The target is a PhoU domain-containing protein from a Candidatus Bathyarchaeota archaeon.

Target sequence: MTLSDLEDMPSIIKEMGEKALKMISLSITSLRTHDSQLAEKVAQMEKEVDEMYFDFLDKLIEKANITIKCAVSSILIVRYLERIADHATYICESIIYIVTGQKVILR

Starting binder sequence: QFEELVQSIANFASRFGKKKGISRKEVKKAADEKIDELYEDYKGDPDMTEEAVERYKKQAHRYIDDFYDGKF

This is the structural model for those sequences.
């Protein structure tokens, strides 16, 4: 484990944040256009964010040489980002219900 | 929402702590400190009483003990 491994952590957080913001933007577009296919695409993006979250956890456990206090703080940042993506998916479930009359679970 | 954050703390802190050779006592202390910090963000929620936070801390401690004891 090297110092450069620790410097990769902000990049992962940034990527997760950008994807979560894109999911919100796409969910709003899906609502405006009544596009349930786009809503399903957003739900697939949530799975990618979820994978990034667990990858971040694994990297902290395996590679980081930091205090437990710092490690816990770092994981909460990415947990918040994952929850944002999760909420975008919840919005998409409502969109599909509005558009198709079908109640679905995309998470 | 707060419960999910507490569970995330307990789960990660247990795995990190056991992997790094940190005592369960130190893991519990770190978890308690973080839970207290988060509580400040939730003081506006009427369901977030001091009694509720204490219950969440006890749940986290039980999770940490079970994990260190190899129960899962």
């Amino acid at each position: 484990m090297t110092l450069s491994d620790l410097e990769d952590m902000p990049s992962i957080i940034k990527e997760m944040g950008e994807k979560a913001l894109k999911m919100i933007s796409l969910s709003i577009t899906s609502l405006r256009t009544h596009d349930s296919q786009l809503a399903e695409k957003v739900a697939q993006m949530e799975k990618e964010v979820d994978e990034m979250y667990f990858d971040f956890l694994d990297k902290l456990i395996e590679k980081a040489n930091i205090t437990i206090k710092c490690a816990v703080s770092s994981i909460l940042i990415v947990r918040y980002l994952e929850r944002i993506a999760d909420h975008a998916t919840y919005i998409c479930e409502s969109i599909i219900y509005i558009v198709t009359g079908q109640k679905v679970i995309l998470r | 929402q707060f419960e999910e954050l507490v569970q995330s703390i307990a789960n990660f802190a247990s795995r990190f702590g056991k992997k790094k050779g940190i005592s369960r006592k130190e893991v519990k202390k770190a978890a308690d400190e973080k839970i207290d910090e988060l509580y400040e963000d939730y003081k506006g929620d009427p369901d977030m009483t001091e009694e509720a936070v204490e219950r969440y801390k006890k749940q986290a401690h039980r999770y940490i003990d079970d994990f260190y004891d190899g129960k899962f």

All structures are computed, and each change in binding reflects a model's assessment of the interface rather than a measurement.

The first candidate combines Q1G and F12Y. Binder Gln1 has no stable target contact, while Phe12, in helix 1, lies against target Leu57, Leu60, Ile61, Ala71, Val72 and Ile75. Predicted binding drops, and the starting design remains the incumbent. Tyr12 keeps these neighbours except Val72. Its hydroxyl may fit this nonpolar patch poorly in the present setting, although Q1G is not tested separately.

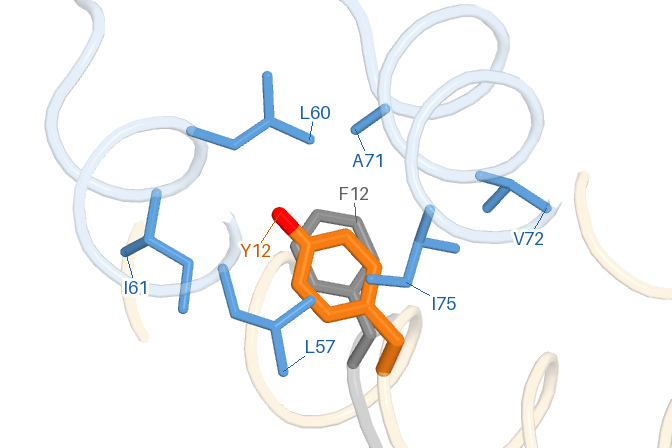
F12Y amid target Leu57, Leu60, Ile61 and Ile75, with the old side chain gray, the new one orange and target residues blue. The close-ups each come from a single predicted structure, whose polar contacts are dashed; the description keeps to bonds found in a majority of the models.

K19Y replaces a lysine resting on target Ile61, and E33D shortens a helix 2 glutamate paired with target Lys69. Affinity is estimated to be close to the incumbent's, and neither mutation is kept. Tyr19 touches target Ile61 and Glu62, while Asp33 loses the salt bridge, which seems either dispensable or compensated.

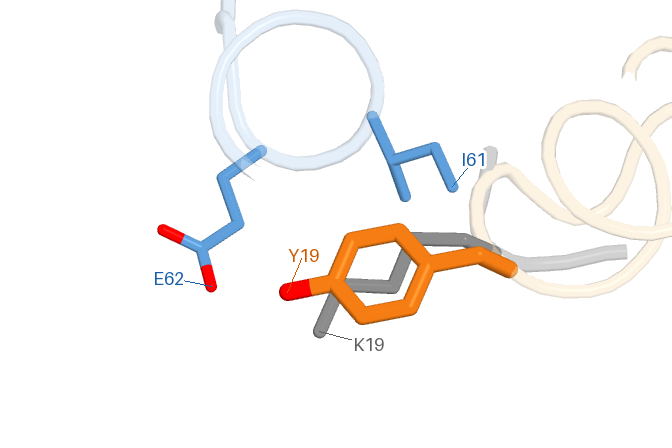
K19Y beside target Ile61 and Glu62.

Next, E4Q neutralizes a glutamate bridged to target Arg83, and A13P replaces an alanine that grazes target Ile68 and Val72. This form is predicted to perform far worse than the incumbent, with no reliable placement on the target. Proline probably disrupts helix 1, and the lost charge may contribute.

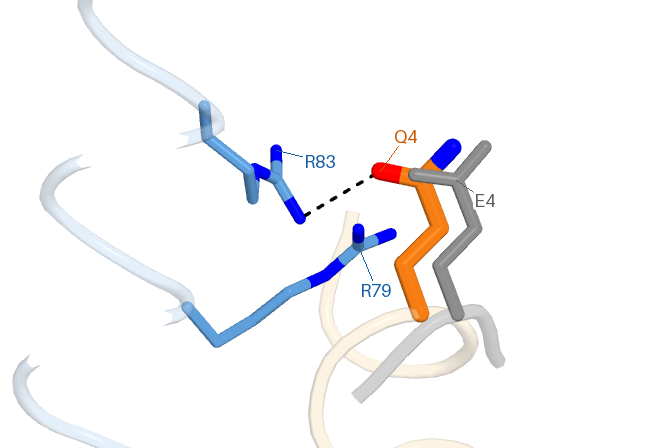
E4Q near target Arg79 and Arg83.

I9V, K20L and E33R follow. Binder Ile9 contacts target Val72 and Leu76, Lys20 hydrogen bonds to the backbone of target Ile61 and Ala64, and Glu33 pairs with target Lys69. Modelled binding falls steeply, leaving the complex uncertain. Each change could cost something: valine is smaller, the leucine side chain cannot hydrogen bond, and arginine brings like charges together.

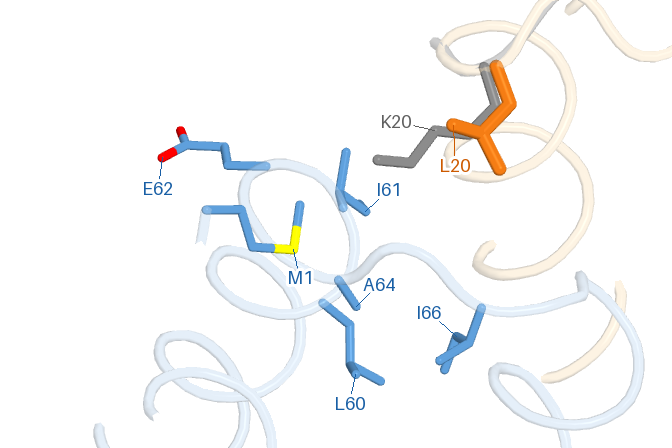
K20L, overlaid on the earlier design's pose, near target Leu60, Ile61 and Ala64.

K20R alters the same backbone-binding lysine, and I22L changes a loop residue at the fringe of target Ile68. Estimated affinity is about level with the incumbent's, which stays. Arg20 bonds to the backbone of target Leu60 and Ile61, and Leu22 meets target Ile68 as binder Val27 leaves it. Equivalent contacts appear to have been exchanged.

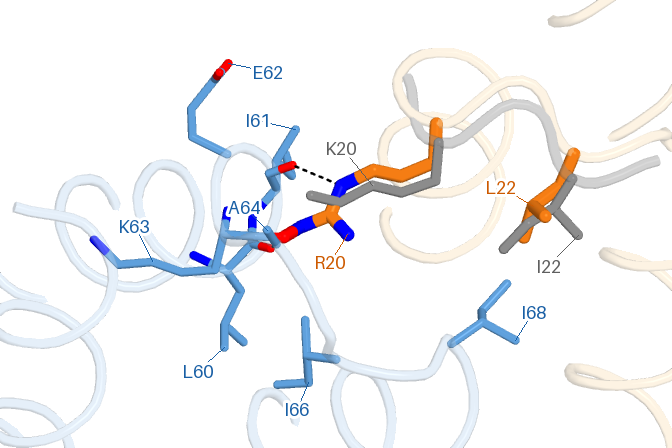
K20R and I22L with target Leu60, Ile61, Ala64 and Ile68.

Another candidate joins S8A, F12Y and F16W. Binder Ser8 hydrogen bonds to target Arg79, Phe12 occupies the nonpolar patch, and Phe16 sits among target Leu60, Ile61, Ile66, Ile68 and Ala71. The model rates this form far below the incumbent and cannot dock it convincingly. Enlarging both neighbouring rings may overfill the patch, and the serine's bond is also forfeited.

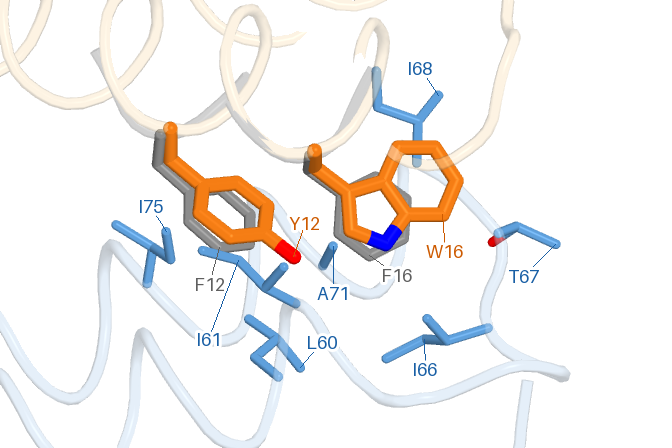
F16W and F12Y among target Leu60, Ile61, Ile68, Ala71 and Ile75.

E4I, K19I and K20L make nonpolar the residues that engage, respectively, target Arg83, the Ile61 side chain and the backbone at Ile61 and Ala64. Binding declines sharply in the prediction, and no dependable arrangement emerges. Losing polar anchors at both ends of helix 1 is a plausible cause.

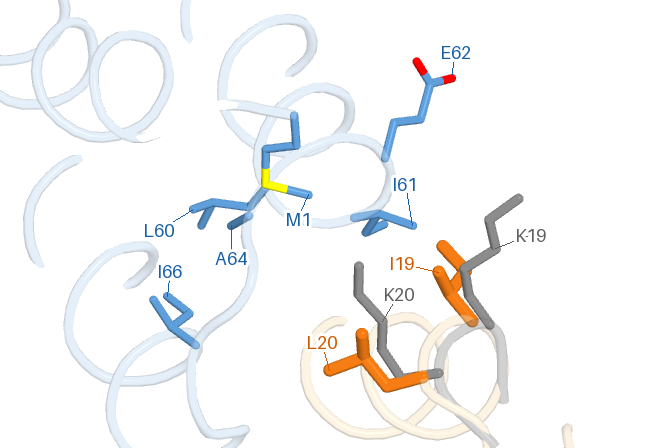
K20L and K19I, superimposed on the earlier design's pose, near target Ile61, Glu62 and Ala64.

F12D and F16L replace both rings on the patch around target Leu60 and Ile61, while A30W enlarges an alanine lying against target Ile68. Affinity is estimated to be far below the incumbent's, and the binding mode is unresolved. Burying aspartate among nonpolar groups is probably costly, while leucine may underfill its site and tryptophan crowd its own.

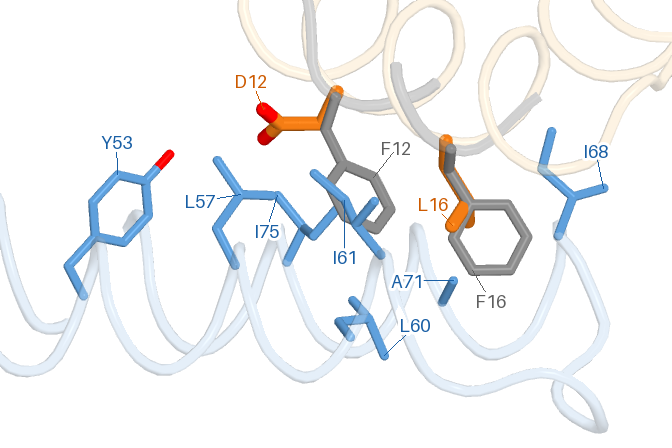
F12D and F16L facing target Leu57, Leu60, Ile61 and Ala71.

L5E changes a leucine resting on target Tyr80, and K20Q changes the lysine bonded to the target backbone. This form is predicted to outperform the incumbent and replaces it. Glu5 retains Tyr80 and adds a salt bridge to target Arg83. Gln20 bonds to the backbone of target Ile61 and Lys63 and touches Ala64, while binder Leu38 loosens from target Leu76. The added charge pair and rearranged hydrogen bonds could each explain the gain.

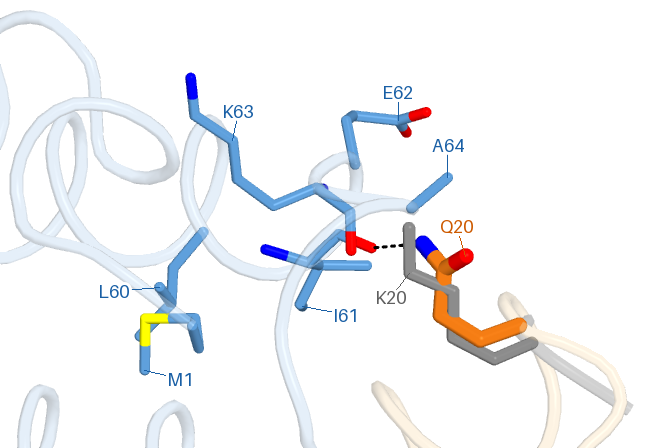
K20Q beside target Ile61, Lys63 and Ala64.

On this background, A13L enlarges the alanine near target Ile68 and Val72, and E33D again shortens the partner of target Lys69. Predicted binding drops substantially. Leu13 presses against Ile68 and Val72, but binder Ile9 loses target Val72 and Leu76, Ser8 loses its bond to target Arg79, and Asp33 makes no lasting contact. Since E33D was tolerated alongside K19Y, the likelier cause is leucine propping helix 1 away from the target.

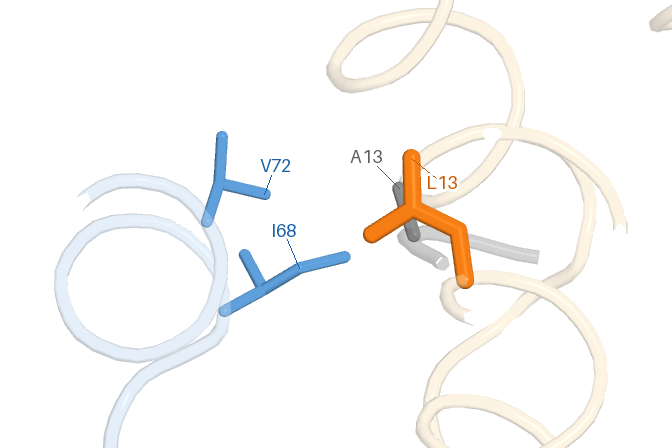
A13L against target Ile68 and Val72.

E4Y, A13Q and L38K are then combined. Binder Glu4 pairs with target Arg83, Ala13 skims target Ile68 and Val72, and Leu38 lightly touches target Leu76 and Tyr80. Estimated affinity is much lower than the incumbent's, without a trustworthy complex. Crowding at position 13 may recur, compounded by a lost acid and a new positive charge near the target's arginines.

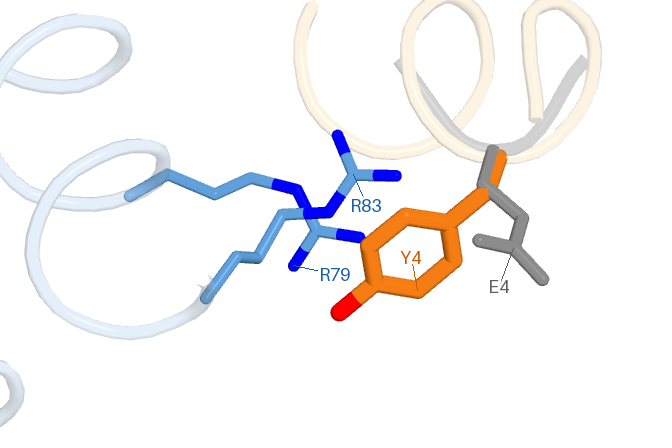
E4Y, placed on the earlier design's pose, near target Arg79 and Arg83.

F16M, E33I and K34D alter the ring beside target Ile66 and Ile68, the partner of target Lys69, and a lysine that lies along target Val72 and Leu76 while hydrogen bonding to Ser73. This form is expected to fare far worse than the incumbent, and its position is undetermined. Aspartate probably cannot replace lysine's long aliphatic stem, and methionine lacks the ring's broad face, though these effects are not separated.

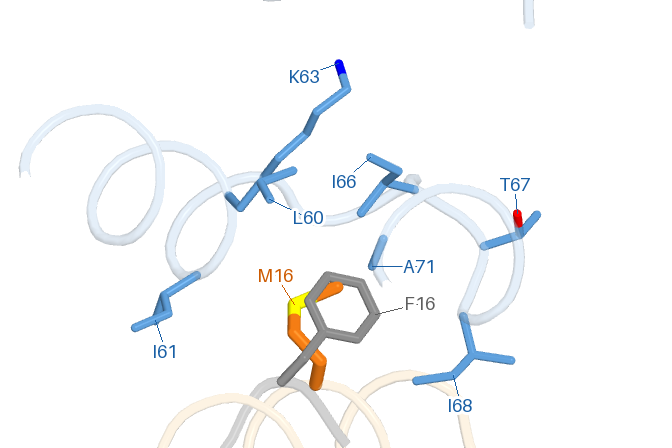
F16M among target Leu60, Ile61, Ile66, Ile68 and Ala71.

F12Y returns with A13G and Y42F. Binder Phe12 covers the nonpolar patch, Ala13 brushes target Ile68 and Val72, and Tyr42 has no persistent target contact. Modelled binding rises, and this candidate becomes the incumbent. Tyr12 contacts target Leu57, Ile61 and Ile75, leaving Leu60, Ala71 and Val72. Gly13 and Phe42 touch the target only lightly, while binder Glu5 and Leu38 gain target Leu76 and Ser8 loses its hold on target Arg79. Glycine may let the helix settle in a way that accommodates tyrosine, which would reconcile this with the earlier F12Y results, but no mutation is isolated.

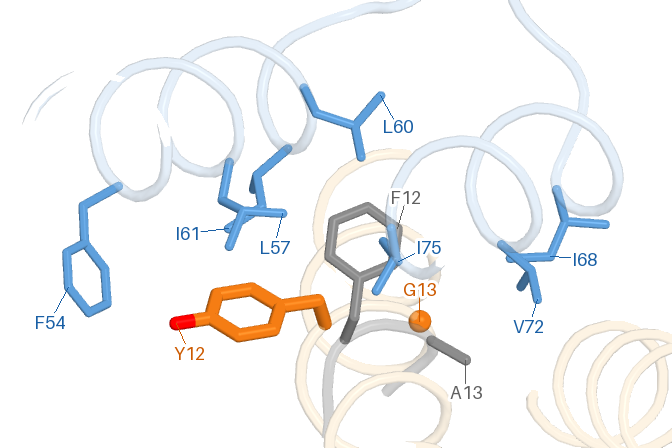
F12Y and A13G with target Leu57, Ile61, Ile68, Val72 and Ile75.

S8A changes a serine now only skirting target Tyr53, Ile75 and Arg79, and K19F replaces a lysine that touches target Ile61 and now pairs with Glu62. Affinity is estimated to be lower than the incumbent's. Ala8 remains marginal, Phe19 touches both of the lysine's partners without the salt bridge, and binder Tyr12 loses target Ile61. These losses apparently outweigh a new bridge from binder Glu5 to target Arg79. The tolerated K19Y arose in a design without the Glu62 bridge.

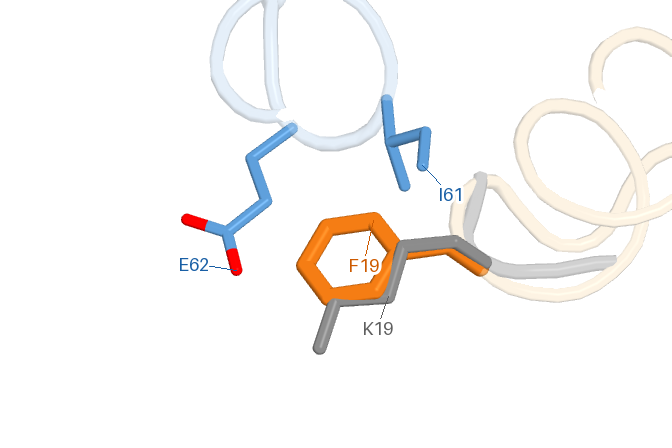
K19F next to target Ile61 and Glu62.

S8A and K19F are repeated at the same sites with F72Q, which changes a binder loop residue lacking regular target contact. This form is predicted to perform worse than the incumbent. Gln72 stays unengaged, Ala8 meets target Arg79, and binder Glu4 and Glu5 add bridges to the target's arginines. The Glu62 bridge and the contact of binder Tyr12 with target Ile61 are again lost, suggesting the same cause.

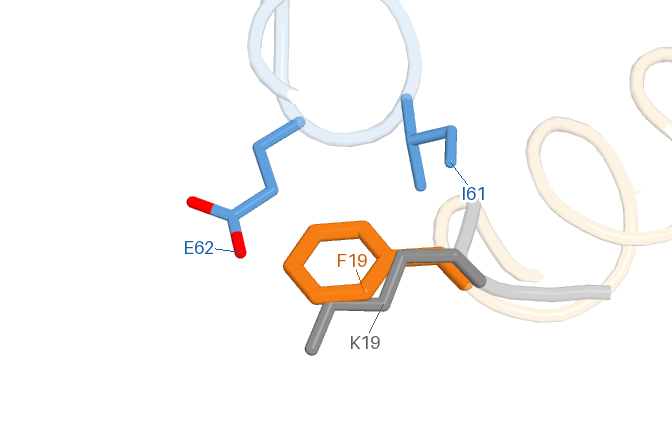
K19F, in the candidate containing F72Q, with target Ile61 and Glu62.

Q7E changes a glutamine with no consistent target contact, and L38M replaces the leucine on target Leu76. Binding holds steady in the model, and the incumbent is retained. Glu7 remains uninvolved and Met38 keeps Leu76, so methionine seems an adequate substitute. Binder Glu33 regains target Lys69 and Phe42 meets target Tyr80, without evident benefit.

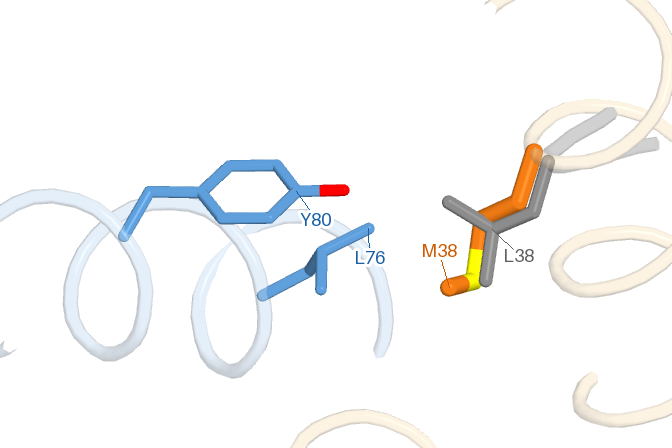
L38M near target Leu76 and Tyr80.

The best design overall carries L5E, F12Y, A13G, K20Q and Y42F. Its interface is modelled with confidence, and it is predicted to bind far better than the starting design.

Final binder sequence: QFEEEVQSIANYGSRFGKKQGISRKEVKKAADEKIDELYEDFKGDPDMTEEAVERYKKQAHRYIDDFYDGKF

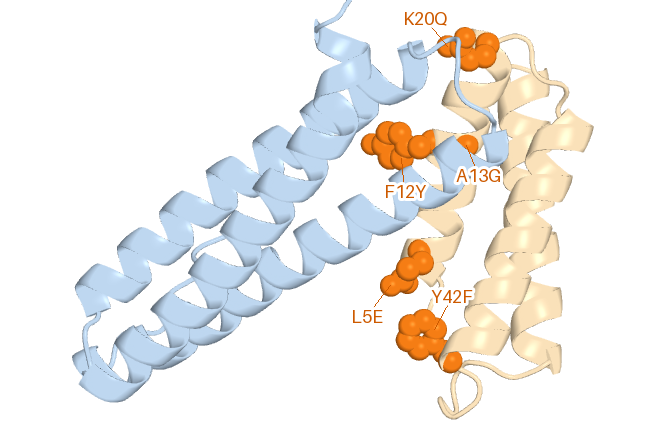
The final complex, with the target pale blue, the binder pale orange and side chains that differ from the start as orange spheres.

The predictions favor a nonpolar centre with polar anchors at either end of helix 1. Aromatic rings at binder positions 12 and 16 cover the target patch spanning Leu57, Ile61, Ile66, Ile68, Ala71 and Ile75, with tyrosine at 12 favored only in the company of Gly13 and Phe42. Acids at binder positions 4 and 5 meet target Arg79 and Arg83. At the other end, binder Lys19 pairs with target Glu62, and position 20 suits a hydrogen bond donor, such as glutamine, for the backbone at target Ile61. Binder Ile9, Lys34 and leucine or methionine at 38 cover target Val72 and Leu76, while Val27 and Ala30 flank target Ile68.

The predictions disfavor bulk or proline at binder position 13, aspartate at 12 or 34, leucine at 20, and loss of Glu4, Phe16 or the Lys19 salt bridge. These warnings are inferences, because each mutation was tried together with others.